Biochemist: A glutamate on one of the target's helices hydrogen-bonds to the backbone of our nanobody's CDR2 loop. The target is a TipAS antibiotic-recognition domain-containing protein from Eubacteriales.

Target: MQNESFEKAMESFIEQRIEDCGMRGNDSLQEVYQQFEQAVRTLQSMLMPEQAKALVKFENAYSRVDGETTNCYYRAGFSDAVEFLLGWRDGKWK

Starting nanobody: QVQLQESGGGLVQPGGSLRLSCAASGTSLLGRKMGWYRQAPGKERELVASIGRFGLLEYAESVEGRFTISRDNVKNTLYLQMNSLKPEDTAMYYCRDEDSESWGQGTQVTVSS

Backbone model:
């Protein structure tokens, strides 16, 4: 078995965990998304069709930023938790 | 796995209304780009409406003003409200999760007198 197979499994696990967080019904996240959606729809209703096309491109670009940010922070949190637990085990935090 | 199940299609008179539903499982619809597509016999599948990750709405020119896409995050369901239906709206309607590129199996809408 090669490191590529383990890496694929870990990536799949992390992706699954990120998706599962969305499905847990986090009330705060749901509320923020709803408020953001209302604001976006309000803005869209104020724009001429040509301007609204630019807003579509903006949303698509920001969606990519949001996805990468989520992935970055989840991986950092996972790594930090492992590091913290190993430090506790090894007496590093006395 | 993302699974999408459409419902709400049927036979309706011109000028009538229908509301399509797309129930999702295996993922939350919260913050996902979703779309409704349709395919008439002998034609290619075309985008009808989409709702972006943060709620931006897009509509095909042929349905703008008549159709409304929305989602209910509590029920994890995407909707398409279709008003003022015309015979040219007759098609199989599909729900799509744009992020995973998953499709539902479709629901038939037939507008005929």
């Amino acid at each position: 078995m090669q490191n590529e197979s383990f890496e694929k499994a870990m990536e799949s696990f992390i992706e699954q965990r990120i998706e599962d967080c969305g499905m847990r019904g986090n009330d705060s996240l749901q509320e923020v998304y709803q408020q953001f959606e209302q604001a976006v729809r309000t803005l869209q209703s104020m724009l001429m069709p040509e301007q609204a096309k630019a807003l579509v491109k903006f949303e698509n670009a920001y969606s990519r930023v949001d996805g990468e940010t989520t992935n970055c922070y989840y991986r950092a949190g996972f790594s930090d938790a492992v590091e913290f637990l190993l430090g506790w085990r090894d007496g590093k935090w006395k | 796995q993302v699974q999408l199940q459409e419902s709400g299609g049927g036979l309706v008179q011109p000028g009538g209304s229908l509301r399509l539903s797309c129930a999702a499982s295996g993922t939350s619809l919260l913050g996902r780009k979703m779309g409704w597509y349709r395919q008439a016999p002998g034609k290619e599948r075309e985008l009808v409406a989409s709702i972006g990750r943060f709620g931006l709405l897009e509509y095909a020119e042929s349905v703008e003003g008549r159709f409304t896409i929305s989602r209910d995050n509590v029920k994890n369901t995407l909707y398409l409200q279709m008003n003022s239906l015309k015979p040219e709206d007759t098609a199989m309607y599909y729900c799509r999760d744009e992020d995973s590129e998953s499709w539902g199996q479709g629901t038939q809408v037939t507008v005929s007198s």

Structural biologist: That is target Glu59, numbering sequentially along each chain. Every structure and binding outcome here is computed, not measured. Substitutions are always in the nanobody.

Biochemist: Trial 1 makes p.Gly26Phe and p.Ser28Thr, beside target Met23, and p.Leu56Val, where leucine contacts target Val40, Gln44, Leu55, Val56 and Glu59. True or false: it is predicted to outperform the start.

Structural biologist: True, and it becomes the current lead. Phe26 grazes target Glu19 and Met23, Thr28 keeps Met23, and valine loses only Gln44. Binder Arg53 gains a salt bridge to target Asp66 and a backbone bond to Glu59, perhaps because CDR2 seats better.

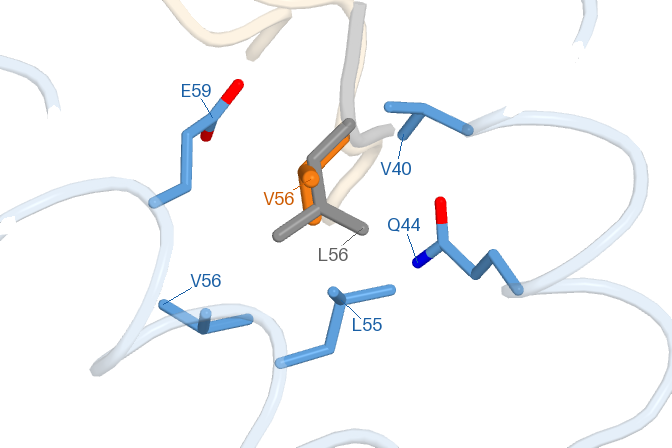
p.Leu56Val (old side chain gray, new orange) with target Val40, Leu55 and Val56 (blue). Throughout, dashed lines are the polar contacts of just the one model drawn; the text goes by what most predictions agree on, which may be fewer bonds.

Biochemist: Trial 2 combines p.Phe26Tyr, p.Leu30Asn and p.Val56Lys. Leu30 rests on target Gln30 and Tyr33. Which is predicted to bind more tightly, variant or current lead?

Structural biologist: The current lead, by far. The variant has no reliable placement; polar replacements probably suit those hydrophobic contacts poorly.

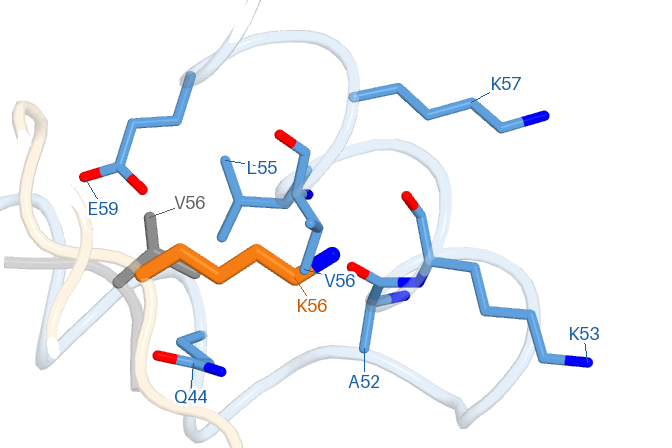
p.Val56Lys on the lead's pose, with target Leu55 and Val56.

Biochemist: Trial 3 has p.Leu30Ile, p.Arg53Ser, p.Phe54Tyr and p.Val56Trp. Phe54 nestles among target Tyr33, Phe36, Glu59, Tyr62, Ser63 and Asp66. Does predicted binding improve?

Structural biologist: No, it falls sharply, with docking uncertain. Serine cannot make the salt bridge, and tryptophan may crowd valine's niche.

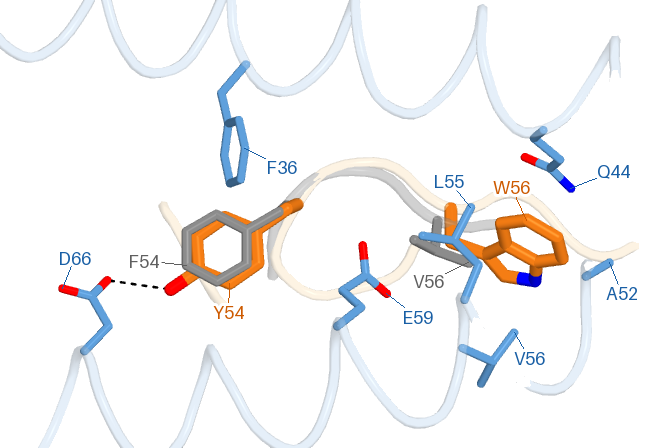
p.Phe54Tyr and p.Val56Trp with target Phe36, Leu55 and Asp66.

Biochemist: Trial 4 tries p.Leu30Val, p.Ile51Ala, p.Val56Leu and p.Leu57Tyr. Ile51 brushes target Arg41; Leu57 lies against it, its backbone bonding to Gln44. Is the forecast helpful, harmful or neutral?

Structural biologist: Very harmful. No dependable complex emerges, so the cause is unclear.

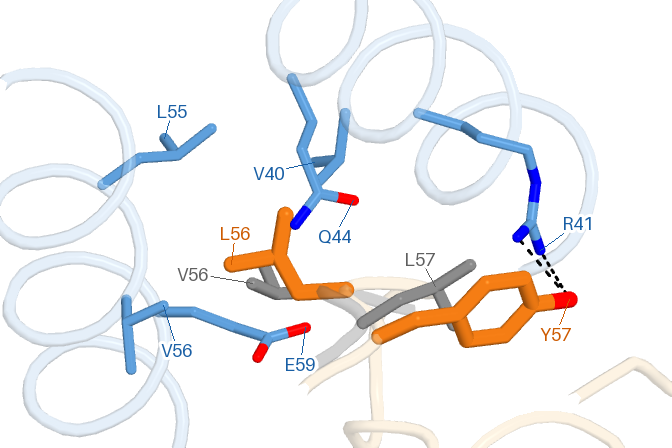
p.Val56Leu and p.Leu57Tyr with target Val40, Arg41 and Gln44.

Biochemist: Say whether trial 5 raises predicted binding: p.Phe26Leu, p.Gly52Ala, p.Arg53Tyr and p.Leu57Met. Gly52 skims target Glu59.

Structural biologist: It lowers it greatly, leaving the arrangement unresolved. Losing the positive charge facing target Asp66 may contribute.

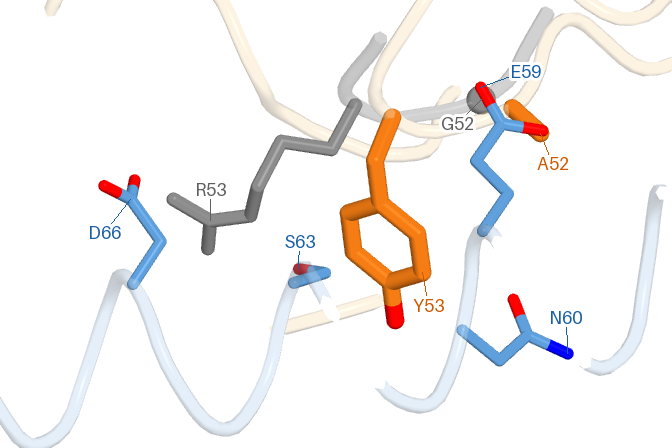
p.Arg53Tyr and p.Gly52Ala with target Glu59 and Asp66.

Biochemist: Trial 6 brings p.Leu30His, p.Gly31Arg and p.Leu57Arg. Gly31 just reaches target Tyr33. Would I regret ordering it?

Structural biologist: Probably; predicted binding is much worse, without a trustworthy pose. Binder Arg57 could repel target Arg41, though nothing isolates that.

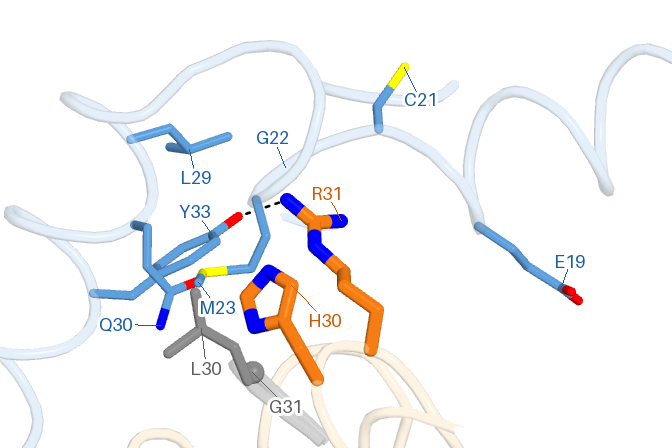
p.Leu30His and p.Gly31Arg with target Met23, Gln30 and Tyr33.

Biochemist: Trial 7 is p.Phe26Gly, p.Val56Leu and p.Glu58Arg. Glu58 leans on target Val56. True or false: it is expected to beat the current lead.

Structural biologist: False; it trails badly and finds no settled position. The first two restore starting residues, casting suspicion on the charge reversal.

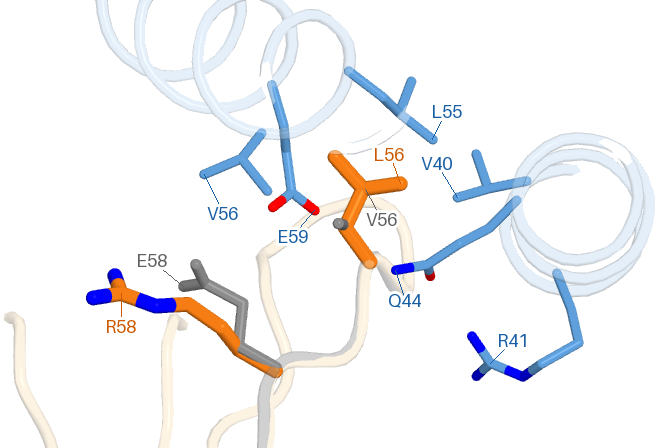
p.Val56Leu and p.Glu58Arg on the lead's pose, with target Leu55 and Val56.

Biochemist: Trial 8 makes p.Lys33Tyr, p.Gly55Trp and p.Glu58Met. Lys33 grazes target Asn60; Gly55's backbone bonds to target Arg41 and Glu59. Which design is predicted to hold tighter?

Structural biologist: The current lead, easily. The variant's placement is doubtful; a backbone so close to the target probably leaves no room for tryptophan.

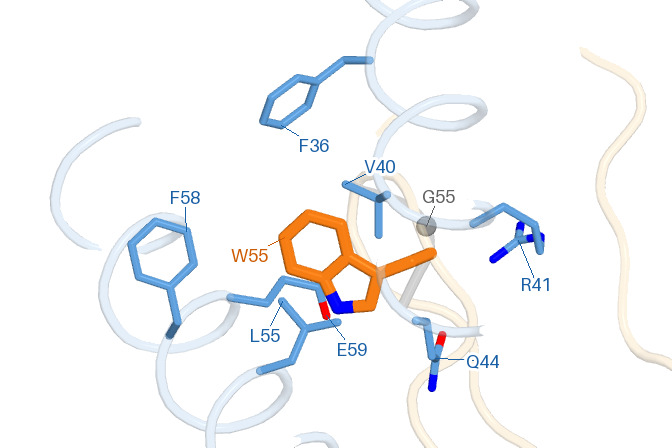
p.Gly55Trp on the lead's pose, with target Val40, Arg41 and Glu59.

Biochemist: Trial 9 has p.Phe26Trp, near target Met23, plus p.Val56Trp and p.Glu58Trp, both at target Val56. Does it enhance computed binding?

Structural biologist: No, it reduces it drastically, with no credible docking. The added bulk may obstruct CDR2.

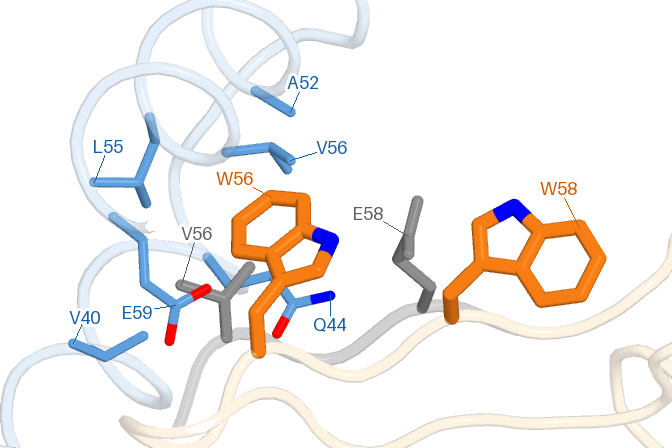
p.Val56Trp and p.Glu58Trp with target Leu55 and Val56.

Biochemist: Rate trial 10: p.Thr28Ser, p.Leu29Val, p.Leu30Ser and p.Gly31Arg. Binder Leu29 has no lasting contact; the others meet target Met23, Gln30 or Tyr33.

Structural biologist: Predicted neutral, so the current lead stays. Ser28 keeps target Met23, Val29 stays free and Ser30 loses leucine's packing. Arg31 lies against target Tyr33 and hydrogen-bonds to Gln30 and the Gly22 and Met23 backbone. Gain and loss may cancel.

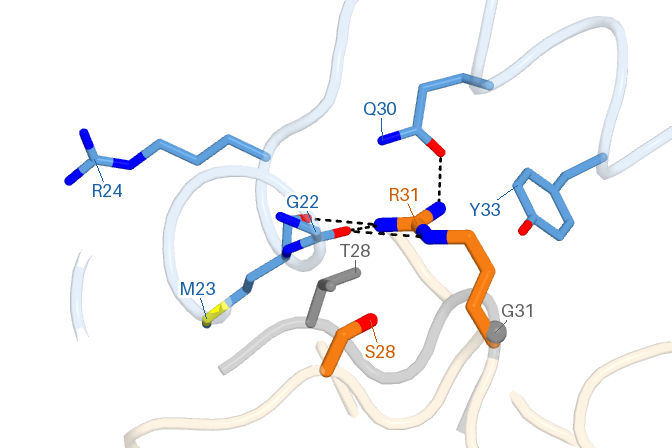
p.Gly31Arg and p.Thr28Ser with target Gly22, Met23, Gln30 and Tyr33.

Biochemist: Trial 11 changes the stretch touching target Glu59 and Arg41: p.Phe54Tyr, p.Gly55Thr and p.Leu57Phe. Does it raise predicted binding?

Structural biologist: It lowers it steeply, and the pose is unreliable. Branched threonine may not fit where glycine does.

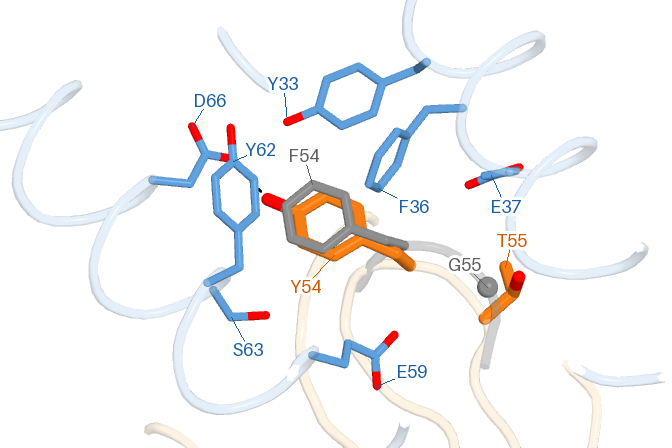
p.Phe54Tyr and p.Gly55Thr with target Tyr33, Glu59 and Asp66.

Biochemist: Trial 12 has p.Arg53His, p.Gly55Leu and p.Val56Met, all where the backbone bonds to target Glu59. Would I regret that order?

Structural biologist: Probably; expected binding collapses, with no clear docking. Mostly uncharged histidine and a filled glycine position are both suspects.

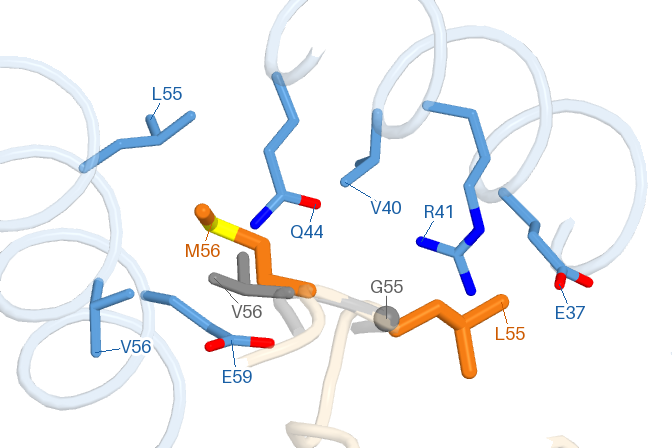
p.Val56Met and p.Gly55Leu with target Val40, Arg41 and Glu59.

Biochemist: Trial 13 makes p.Phe26Val, p.Gly31Gln and p.Ile51Val, replacing light contacts with target Met23, Tyr33 and Arg41 respectively. True or false: it wins in the predictions.

Structural biologist: False; it roughly ties, and is not kept. Gln31 settles against target Tyr33, while Val26 brushes Met23 and Val51 Glu37. These edge positions seem tolerant.

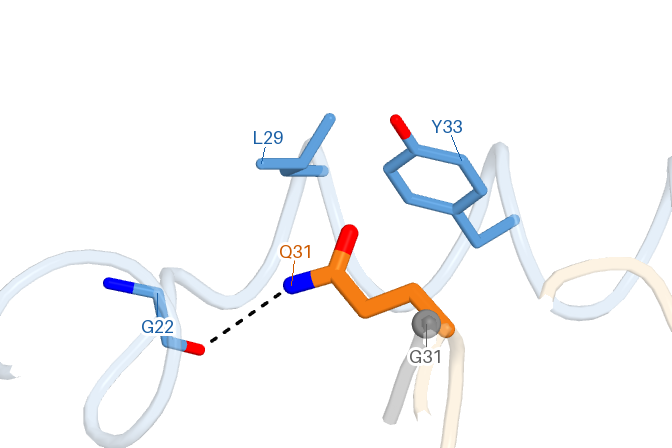
p.Gly31Gln with target Gly22, Leu29 and Tyr33.

Biochemist: Trial 14 tries p.Phe26Met, p.Thr27Pro and p.Val56Phe. Thr27 hydrogen-bonds to target Glu19. Which has the better predicted affinity?

Structural biologist: The current lead. Met26 grazes target Met23, and Pro27 trades the hydrogen bond for contact with Arg24. Binder Thr28 releases target Met23, binder Arg32 loses its Glu19 salt bridge, and Phe56 misses target Val56. Proline may distort CDR1, or phenylalanine fit poorly.

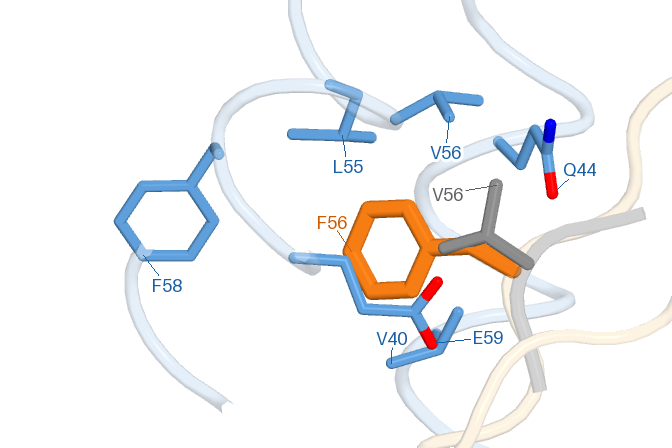
p.Val56Phe with target Val40, Leu55 and Val56.

Biochemist: Trial 15 combines p.Phe26Thr, near target Met23, with p.Phe54Tyr, p.Gly55Gln and p.Glu58Met, along target Glu59 and Val56. Is modelled binding enhanced?

Structural biologist: No, it is greatly reduced, and placement is uncertain. Every variant replacing Gly55 has fared this way, suggesting that any side chain intrudes.

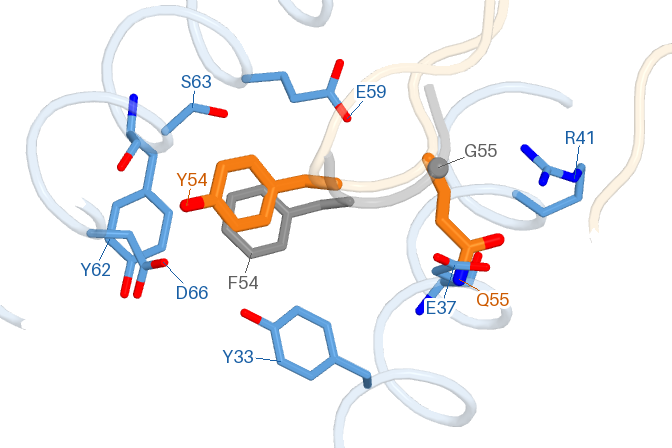
p.Phe54Tyr and p.Gly55Gln on the lead's pose, with target Arg41 and Glu59.

Biochemist: Rate trial 16: p.Arg53Lys and p.Phe54Tyr, both touching target Ser63 and Asp66, and p.Glu58Val, against target Val56.

Structural biologist: It is predicted to help, and becomes the current lead. Lys53 keeps the salt bridge and adds target Tyr33; Tyr54 hydrogen-bonds to Asp66. Val58 still meets target Val56, plausibly a better hydrophobic match. Tyrosine alone therefore seems unlikely to explain the earlier losses.

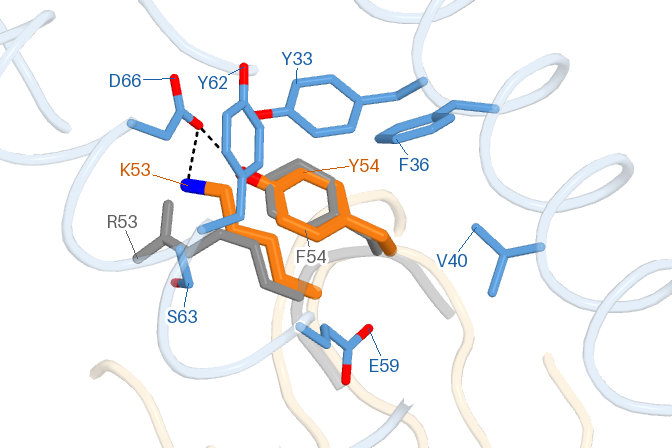
p.Phe54Tyr and p.Arg53Lys with target Tyr33, Ser63 and Asp66.

Biochemist: Trial 17 has p.Leu30Tyr, p.Gly31Ile and p.Val56Leu. Leu30 now contacts target Gln30, Tyr33 and Gln34; Gly31 skims Met23 and Tyr33. Does predicted binding rise?

Structural biologist: No, it drops. Tyr30 bonds to the target's Tyr33 and Gln34 backbone, Ile31 meets Gly22, Met23 and Tyr33, and Leu56 regains Gln44. But binder Lys53 loses target Tyr33 and its Glu59 backbone bond, so the extra bulk may unseat CDR2.

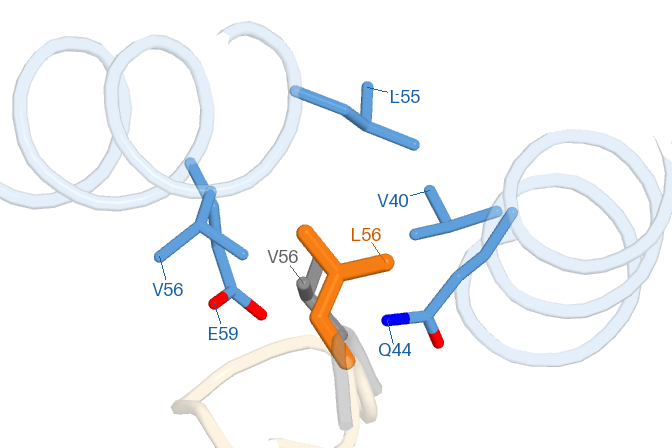
p.Val56Leu with target Val40, Gln44 and Glu59.

Biochemist: Trial 18 makes p.Leu29Val, p.Gly31Arg, p.Arg32Lys and p.Tyr54Phe. Arg32 pairs with target Glu19, and Tyr54 with Asp66. Would I regret ordering it?

Structural biologist: No, predicted binding improves, and it takes the lead. Arg31 bonds to target Gln30 and the Gly22 and Met23 backbone, and rests on Leu29 and Tyr33. Binder Val29 and Lys32 make no steady contact, Leu30 keeps only target Gln30, and Phe54 refills its pocket without the hydroxyl bond. Arginine's network may outweigh those losses, though it is never tested alone.

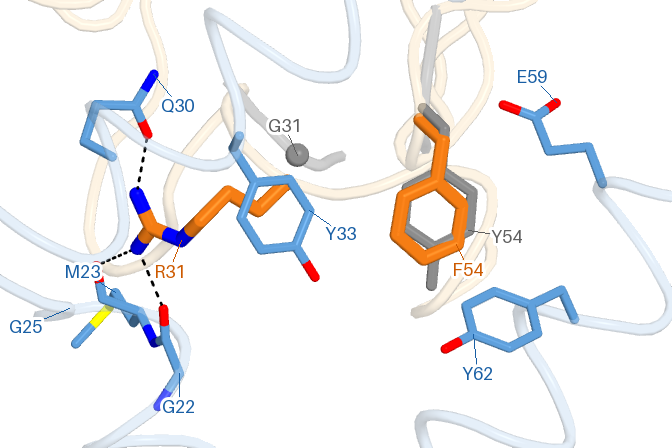
p.Tyr54Phe and p.Gly31Arg with target Gly22, Met23, Gln30 and Tyr33.

Biochemist: Which design is best overall?

Structural biologist: That one, predicted to bind far better than the start, with a confidently modelled interface. It carries p.Gly26Phe, p.Ser28Thr, p.Leu29Val, p.Gly31Arg, p.Arg32Lys, p.Arg53Lys, p.Leu56Val and p.Glu58Val.

Final nanobody: QVQLQESGGGLVQPGGSLRLSCAASFTTVLRKKMGWYRQAPGKERELVASIGKFGVLVYAESVEGRFTISRDNVKNTLYLQMNSLKPEDTAMYYCRDEDSESWGQGTQVTVSS

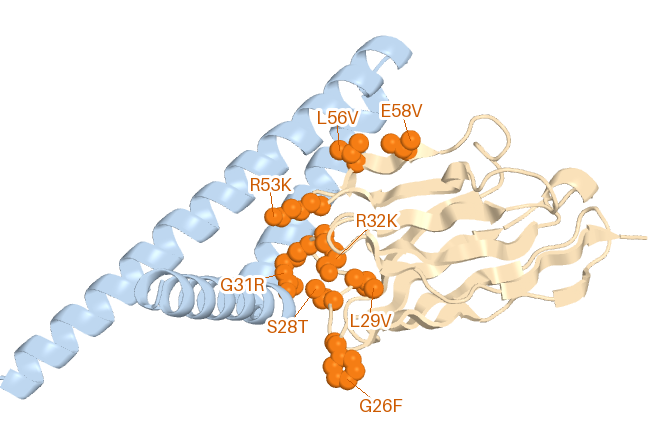
The final complex, target pale blue and binder pale orange, with side chains differing from the start as orange spheres.

Biochemist: So what does this target want?

Structural biologist: The predictions favor a CDR2 backbone held against target Glu59. On the binder, that means a positive charge at 53 for target Asp66, phenylalanine or tyrosine at 54 in the aromatic pocket, glycine at 55, compact valine at 56, and leucine at 57 against target Arg41. Framework Arg71 pairs with target Glu37. In CDR1, they favor Thr28 on target Met23, Leu30 on Gln30, and Arg31 reaching the Gly22 and Met23 backbone. Avoid side chains at 55, bulk or charge at 56, and losing the charge at 53, remembering that these lessons all come from combined substitutions.